# A Modelled Antibody Interface on a Pterin Dehydratase

The most distinctive feature of this site was a glutamate near the start of a helix, a negative charge on which both antibody chains converged. The target was a putative pterin-4-alpha-carbinolamine dehydratase from an actinomycete, and the binder was an antibody Fv with a heavy chain (HC) and a light chain (LC). The structures and outcomes below were computed, so each outcome is a forecast about binding, not a measurement of it; whether any design truly binds is unknown.

Target sequence: MRYTPLDDEAARALPQLADWNIGDGSISREFQLRSFAVIADFVRDVISASDRLDHHPDIDIRYPNRVFIRVTTHAVGGLSTHDVELATEIDSISRRV

Starting design: VH: EVQLQESGPGLVQPSQSLSITCTVSGFSLQDYSVHWVRQSPGKGLEWLGVIYENGYKRYNAAFISRLSISKDNSKSQVFFKMNSLQTNDTAIYFCVRTDYTYNNLAYWGQGTLVTVSA VL: DVLMTQTPLSLPVSLGDQASISCRSSQTLLSPLLLLFLEWYLQKPGQSPKLLIYKASNRASGVPDRFSGSGSGTDFTLKISRVEAADLGVYYCFQGLFLPRTFGGGTKLEIK

A model of the two together, with the target as the first chain:
């Protein structure tokens, strides 16, 4: 599967990334969940989706209920279509937990 | 009034480096990205790269090995450098500011003709 | 690179005619979103390109309503309902979503 590079400036206007911060060739979002225990469910599903898509984020877990996620595409030195795909899936996961 | 003006060498010999300075006014380089585009008979309009407001840069992969973009916010200047010029690099070079809200190429410099000839 | 294919390359018209210019993108991923970054530019002789249309169908400030843009997915069209002498020049479509940002090859609008 080929990565198509995206312009950071254009990425800010994408509806799929409306809740994500864009900068320095990466996208990031902090999720505030219902409890610390819910983080386990969220992170499990994010890792599963990342393996399925063969595209992996950085995941940072903060007590009591926060998860910070950053996505980039190293192969193109910045953002790609795959970052948008993964971000969309992570947002969907966050709505079901 | 938003303005961009390119200043370049005009004539360059093959294998030499090209340096162009884009001087801007009417806006701050801390708030807007500046893009570089060239126009040549062989390739038409080509996007070359961008320096974003925070200093992050992206280059057209075809040029990444020989292109460098930098800026000095306090001088309102963007610097374009391209190494190892060949005759097919003959073109008009533009610096271009996007419109922040719509991300279009709204403000173009007048362009500077660079001719690469032995 | 995302190729923007413009047709025709040359479009001879009489003043007062309708003109229509086509632009097609080679990229199908994220194609429903391409319209948000699809633009049309006019370059008159000796001038820099000037924005006519952004977001596929929105006229830039000062652009007469005889210019209209339409399209979606990978296929886009610029129409000029009544060509005037001031409209002559080279028209370019452009996409600003994917890197490198890419222009079409241009369509020269000229008098028959």

Numbering runs sequentially along each chain. The glutamate is target Glu9. In the starting model, HC Ser33, His35 and Thr98 hydrogen-bonded to it, HC Tyr52 and Asn103 packed against it, and LC Arg101 formed a salt bridge with it and with target Asp7. Nearby, HC Glu53 paired with target Arg12, while LC Leu97, Phe98 and Leu99 covered target Leu6. Each trial changed the best design so far, called the baseline.

## 1. Trial 1: HC position 103

The change was tyrosine in place of HC Asn103, in the third heavy-chain loop. The variant was predicted to bind the target more tightly than the baseline, and it became the new baseline. Asn103 had packed only on target Glu9; Tyr103 packed on Glu9 and Arg12. The larger aromatic side chain probably helped by covering more of the helix. LC Phe98 also gained a contact with target Thr81.

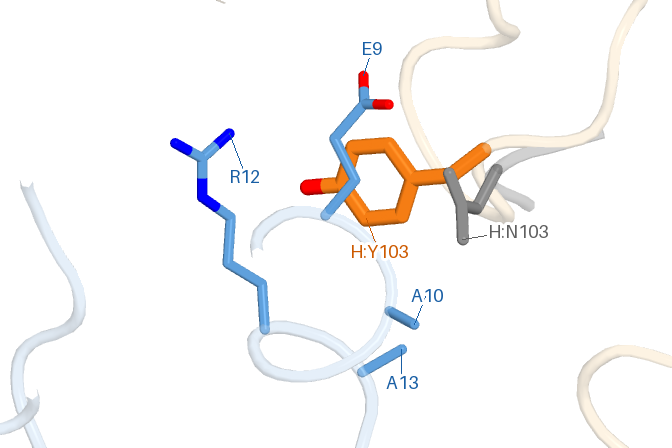
Tyrosine (orange) in place of HC Asn103 (gray), with target Glu9, Ala10, Arg12 and Ala13 in blue. Only one of the repeated predictions is pictured each time, with dashes for its possible hydrogen bonds; the text goes by what most predictions agree on, which may be fewer bonds.

## 2. Trial 2: HC position 56, LC positions 27 and 96

Three changes were made together: leucine in place of HC Tyr56, asparagine in place of LC Gln27, and aspartate in place of LC Gly96. Introduced into this binder, they were predicted to be a severe setback for binding, and the baseline stood. Tyr56 had packed on target Asp8, Asp24 and Gly25 and hydrogen-bonded to the backbone of Gly77; Gln27 and Gly96 had made only marginal contact. The variant could not be placed reliably on the target, so its new contacts are unknown. One plausible factor was the negative charge of Asp96 near target Asp7.

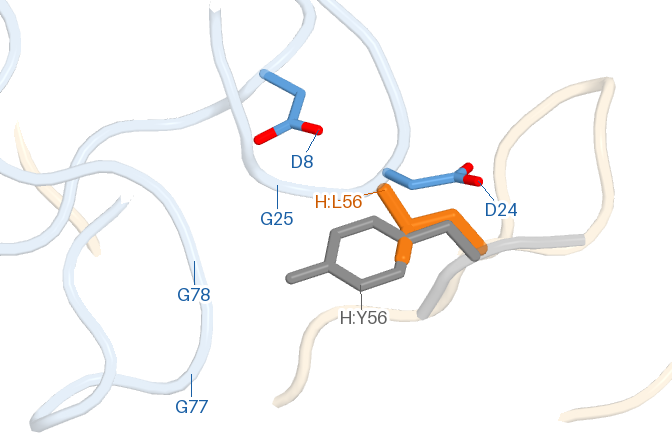
Leucine in place of HC Tyr56, laid onto the earlier design's pose, near target Asp8, Asp24, Gly25, Gly77 and Gly78.

## 3. Trial 3: HC positions 56 and 103, LC position 98

Here lysine replaced both HC Tyr56 and HC Tyr103, and threonine replaced LC Phe98. Where these changes were made, the binder's predicted affinity slipped a long way, and they were dropped. In the baseline, Tyr103 covered target Glu9 and Arg12, and Phe98 packed on Thr4, Leu6 and Thr81. No trustworthy placement emerged for the variant. Threonine, smaller and more polar than phenylalanine, was probably a poorer partner for Leu6, though the three changes cannot be separated.

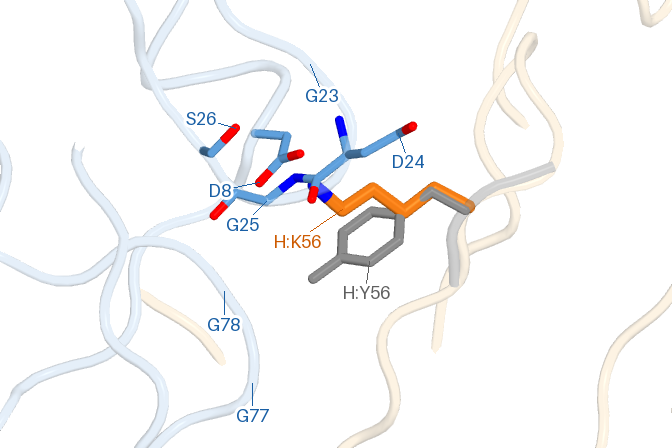
Lysine in place of HC Tyr56, laid onto the earlier design's pose, near target Asp8, Gly23, Asp24, Gly25, Ser26, Gly77 and Gly78.

## 4. Trial 4: HC positions 56 and 103, LC position 99

The changes were glutamine in place of HC Tyr56, asparagine in place of HC Tyr103, and lysine in place of LC Leu99. The complex with this variant was modelled as binding far less tightly than the baseline, which was kept. Leu99 had packed on target Pro5, Leu6 and Asp7, and its backbone had hydrogen-bonded to that of Pro5. The model again left the variant's position uncertain. Some of the loss may have come from Asn103, the starting residue that tyrosine had already bettered.

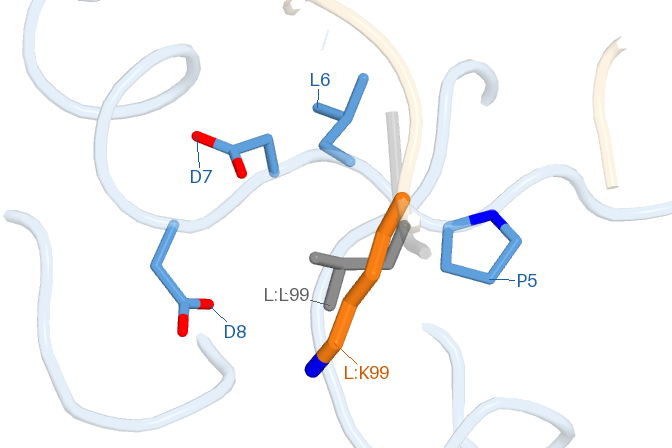
Lysine in place of LC Leu99, near target Pro5, Leu6, Asp7 and Asp8.

## 5. Trial 5: LC positions 29 and 30

Two neighbours in the first light-chain loop were changed: valine in place of LC Leu29 and methionine in place of LC Leu30. Predicted affinity class for the pair: improved, and both were carried forward. Val29 kept Leu29's contact with target Thr81. Position 30 had also touched only Thr81, but Met30 packed on Leu6, Leu14, Thr81 and Val84. Methionine's long, greasy side chain probably suited this patch, although the pair was not tested separately.

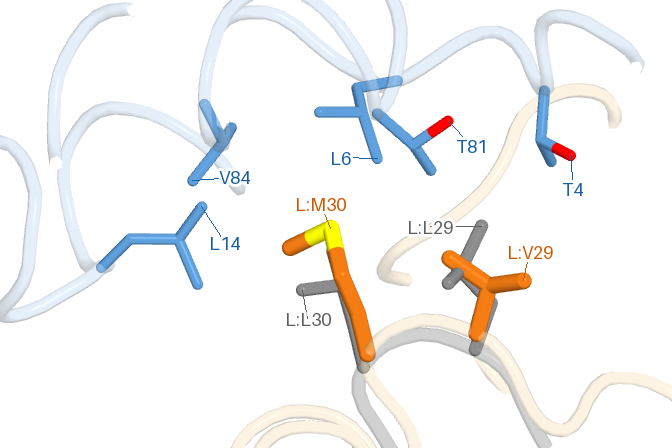
Valine in place of LC Leu29 and methionine in place of LC Leu30, near target Thr4, Leu6, Leu14, Thr81 and Val84.

## 6. Trial 6: HC positions 58 and 103, LC position 99

Lysine was put in place of HC Arg58, glycine in place of HC Tyr103, and phenylalanine in place of LC Leu99. Binding-wise, the variant was predicted to be badly impaired, and the baseline did not move. Arg58 had hydrogen-bonded to the backbones of target Leu6 and Val76, while Tyr103 had packed on Glu9, Arg12 and Ala13. The variant's own contacts could not be read with confidence. Glycine has no side chain with which to replace tyrosine's packing, a likely part of the loss.

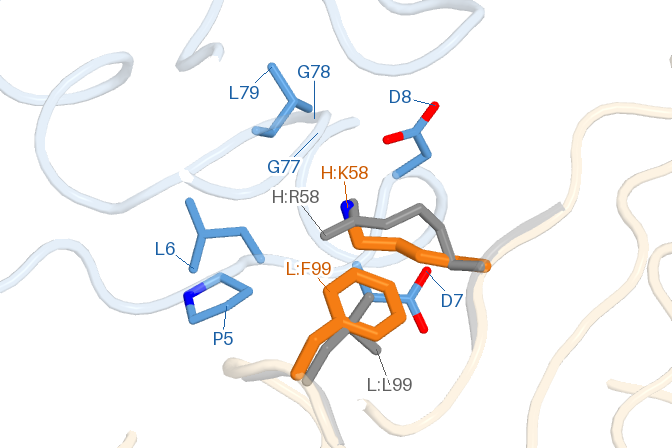
Lysine in place of HC Arg58 and phenylalanine in place of LC Leu99, laid onto the earlier design's pose, near target Pro5, Leu6, Asp7, Asp8, Gly77, Gly78 and Leu79.

## 7. Trial 7: HC positions 52 and 58, LC position 98

The changes were phenylalanine in place of HC Tyr52, serine in place of HC Arg58, and glutamate in place of LC Phe98. This variant was predicted to bind the target far less tightly than the baseline and was set aside. Tyr52 had hydrogen-bonded to target Asp7 and to the backbone of Asp8, and had packed on Asp8 and Glu9. No dependable pose showed what replaced these contacts. Glu98 would have brought a charge to greasy Leu6, a probable but unisolated cost.

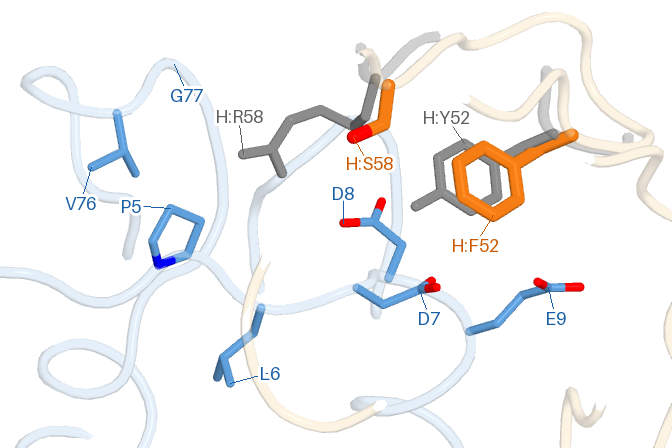
Phenylalanine in place of HC Tyr52 and serine in place of HC Arg58, laid onto the earlier design's pose, near target Pro5, Leu6, Asp7, Asp8, Glu9, Val76 and Gly77.

## 8. Trial 8: HC positions 56, 98 and 103

Phenylalanine replaced HC Tyr56, isoleucine replaced HC Thr98, and tryptophan replaced HC Tyr103. Introduced into this binder, the three were a predicted setback for binding, and none was kept. Phe56 still packed on target Asp24 and Gly25 but lost Asp8 and the hydrogen bond to Gly77. Trp103 held the same contacts as Tyr103. Ile98 packed on Glu9 without Thr98's hydrogen bond, which a purely greasy side chain cannot make; that may have contributed, even though HC Tyr100 gained a hydrogen bond to Glu9.

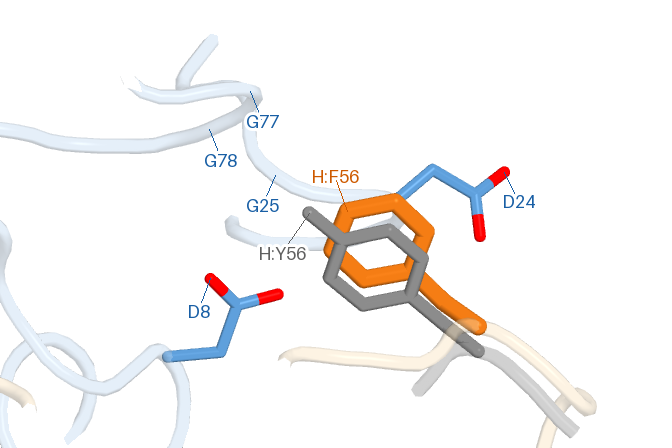
Phenylalanine in place of HC Tyr56, near target Asp8, Asp24, Gly25, Gly77 and Gly78.

## 9. Trial 9: HC positions 53 and 56

Aspartate was placed at HC Glu53 and serine at HC Tyr56. Where these changes were made, the binder's predicted affinity was about preserved, and the baseline stayed as it was. Asp53 kept the salt bridge with target Arg12. Ser56 made only slight contact with Asp8, and HC Asn54 lost its hydrogen bond to Asp24. HC Arg58 gave up its bond to the Val76 backbone but gained a salt bridge with Asp8, an attraction that may have offset the losses.

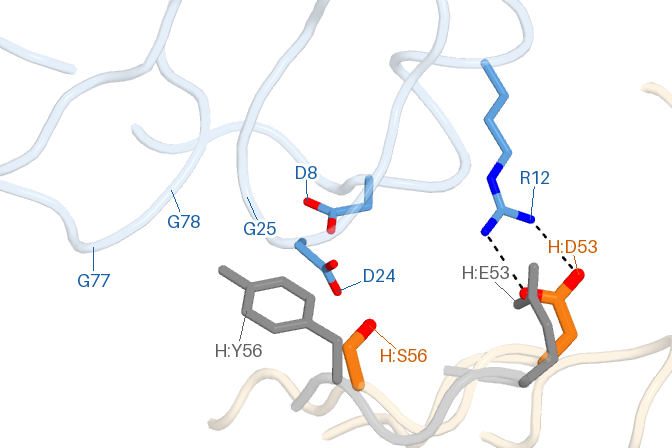
Serine in place of HC Tyr56 and aspartate in place of HC Glu53, near target Asp8, Arg12, Asp24, Gly25, Gly77 and Gly78.

## 10. Trial 10: HC positions 54 and 58, LC position 29

The changes were histidine in place of HC Asn54, asparagine in place of HC Arg58, and aspartate in place of LC Val29. The complex with this variant was modelled as binding less tightly than the baseline, so it went no further. His54 lost the hydrogen bond to target Asp24, and Asp29 made only marginal contact with Met1 and Thr81. Asn58 lost both backbone hydrogen bonds, to Leu6 and Val76, perhaps because it is shorter than arginine.

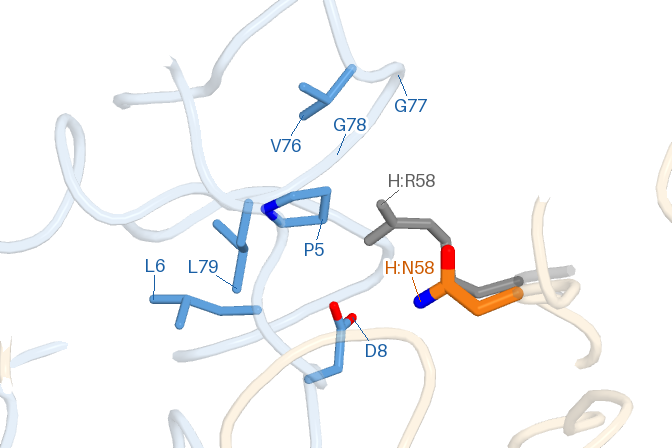
Asparagine in place of HC Arg58, near target Pro5, Leu6, Asp8, Val76, Gly77, Gly78 and Leu79.

## 11. Trial 11: HC position 56, LC positions 33 and 37

Serine replaced HC Tyr56, tyrosine replaced LC Leu33, and leucine replaced LC Phe37. Predicted affinity class for the trio: improved, and all three entered the baseline. Ser56 made no lasting contact with the target. Tyr33 packed on target Leu14, Pro15 and Gln16, adding Pro15 to what Leu33 had reached, while Leu37 kept Ala10 but lost Ala13 and Leu14. HC Arg58 again formed a salt bridge with Asp8, a likely contributor, though no single change can be credited.

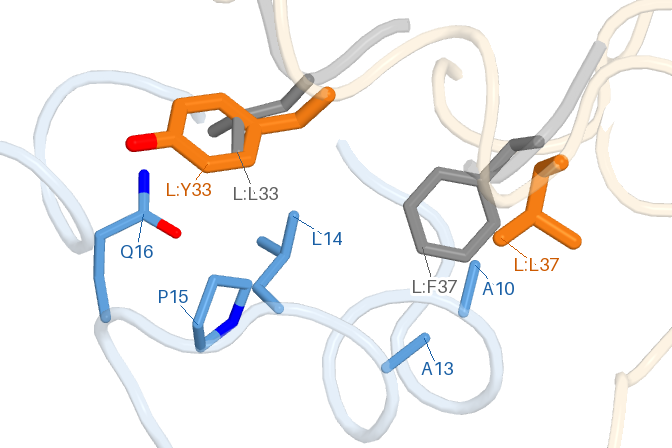
Tyrosine in place of LC Leu33 and leucine in place of LC Phe37, near target Ala10, Ala13, Leu14, Pro15 and Gln16.

## 12. Trial 12: HC position 54, LC positions 36 and 98

The changes were lysine in place of HC Asn54, glutamate in place of LC Leu36, and tryptophan in place of LC Phe98. Binding-wise, the variant was predicted to be severely impaired, and the baseline held. Trp98 kept Phe98's contacts with target Thr4, Leu6 and Thr81. Lys54 lost the hydrogen bond to Asp24, and HC Arg58 lost its bond to the Leu6 backbone. Glu36 carried a charge into a largely greasy area near Ala13, Leu14 and Pro15, which may explain part of the drop.

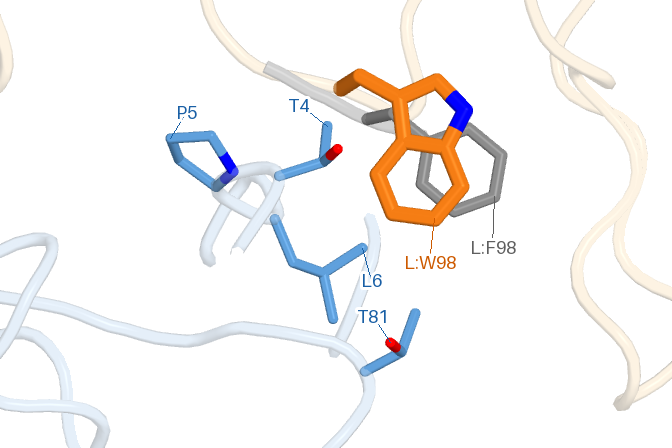
Tryptophan in place of LC Phe98, near target Thr4, Pro5, Leu6 and Thr81.

## 13. Trial 13: LC position 98

A single change put leucine in place of LC Phe98. This variant was predicted to bind the target about as well as the baseline, which was left unaltered. Leu98 still packed on target Thr4 and Leu6 but no longer reached Thr81; LC Val29 also lost Thr81, and Met30 lost Val84. HC Arg58 gained a hydrogen bond to the backbone of Leu79. Leucine probably sufficed because it remained greasy against Leu6.

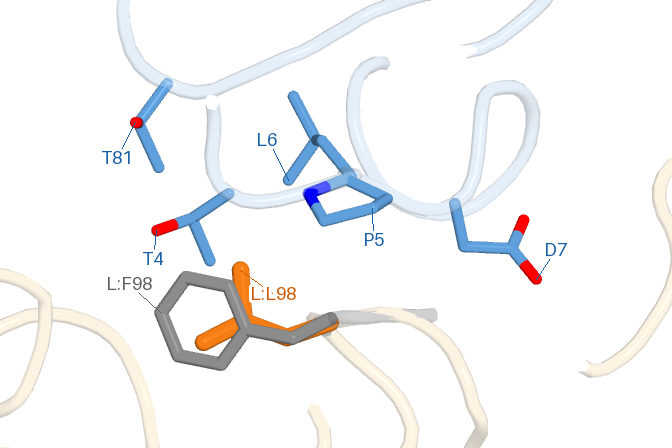
Leucine in place of LC Phe98, near target Thr4, Pro5, Leu6, Asp7 and Thr81.

## 14. Trial 14: HC positions 54 and 106, LC position 98

Aspartate replaced both HC Asn54 and HC Ala106, and leucine again replaced LC Phe98. Introduced into this binder, the set was predicted to be a roughly neutral change for binding, and it was not adopted. Asp54 hydrogen-bonded to the backbone of target Asp24 but also sat close to that residue's like charge, two effects that may have cancelled. Position 106 had no steady contact before or after. Leu98 again kept Thr4 and Leu6 and lost Thr81.

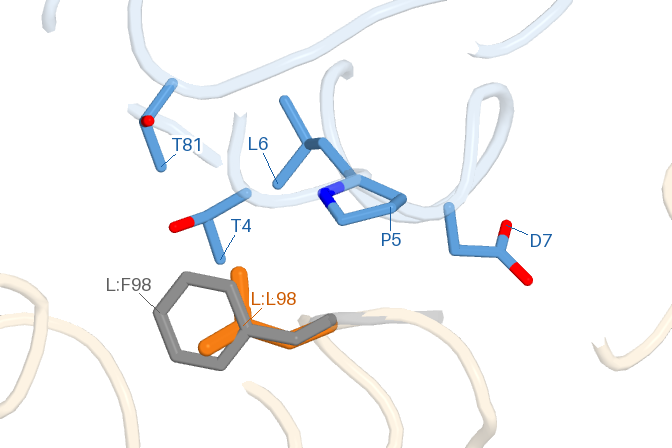
Leucine in place of LC Phe98, made alongside two HC changes, near target Thr4, Pro5, Leu6, Asp7 and Thr81.

## 15. Trial 15: HC position 103

Asparagine was put in place of HC Tyr103, with nothing else altered. Where this change was made, the binder's predicted affinity slipped far, and tyrosine stayed. Asn103 still packed on target Glu9 and hydrogen-bonded to its backbone, but contacts with Arg12 and Ala13 disappeared. The smaller side chain's lost packing probably outweighed the hydrogen bond gained.

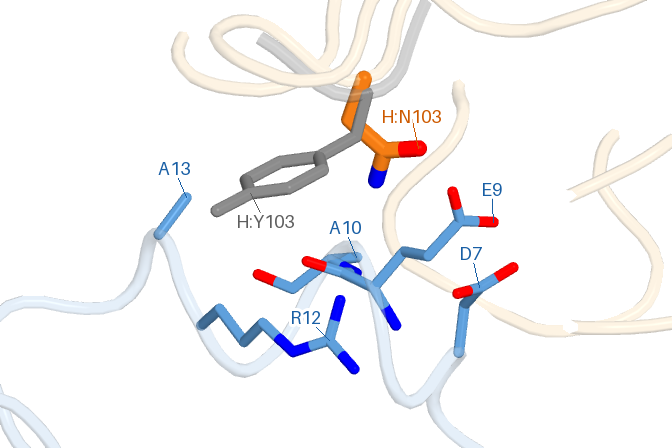
Asparagine in place of HC Tyr103, near target Asp7, Glu9, Ala10, Arg12 and Ala13.

## 16. The final design

The overall best was the design from trial 11, predicted to bind far more tightly than the starting one. It carried Ser56 and Tyr103 in HC, and Val29, Met30, Tyr33 and Leu37 in LC.

Final design: VH: EVQLQESGPGLVQPSQSLSITCTVSGFSLQDYSVHWVRQSPGKGLEWLGVIYENGSKRYNAAFISRLSISKDNSKSQVFFKMNSLQTNDTAIYFCVRTDYTYYNLAYWGQGTLVTVSA VL: DVLMTQTPLSLPVSLGDQASISCRSSQTVMSPYLLLLLEWYLQKPGQSPKLLIYKASNRASGVPDRFSGSGSGTDFTLKISRVEAADLGVYYCFQGLFLPRTFGGGTKLEIK

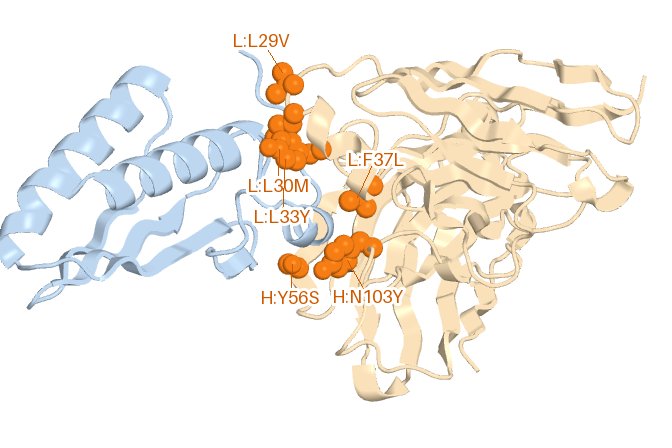
The whole final complex, with the target in pale blue, the binder in pale orange, and the side chains that differ from the start as orange spheres.

## 17. What this target wants from a binder

The predictions favored a polar and charged heavy-chain surface facing Glu9 and its neighbours. HC Ser33, His35 and Thr98 supplied hydrogen bonds to Glu9, LC Arg101 a positive charge, and HC Glu53 a negative partner for Arg12. The clearest lesson was at HC 103: single changes favored tyrosine over asparagine twice, while lysine, glycine and tryptophan appeared only in weaker combinations.

At HC 58, arginine is the side chain to keep, since it can reach backbone groups and pair with Asp8; lysine, serine and asparagine all fell short, though never alone. HC 56 did not need a large side chain: serine was tolerated in one combination and present in an improved one.

The light chain should offer greasy side chains to Leu6, Leu14 and Thr81. At LC 98, phenylalanine and leucine were predicted to be nearly equivalent, whereas threonine and glutamate came with large losses in mixed sets. Methionine at LC 30 and tyrosine at LC 33 looked favorable, but neither was isolated. The predictions advise against negative charges at LC 29, 36, 96 and 98, with the caution that each was tested only alongside other changes.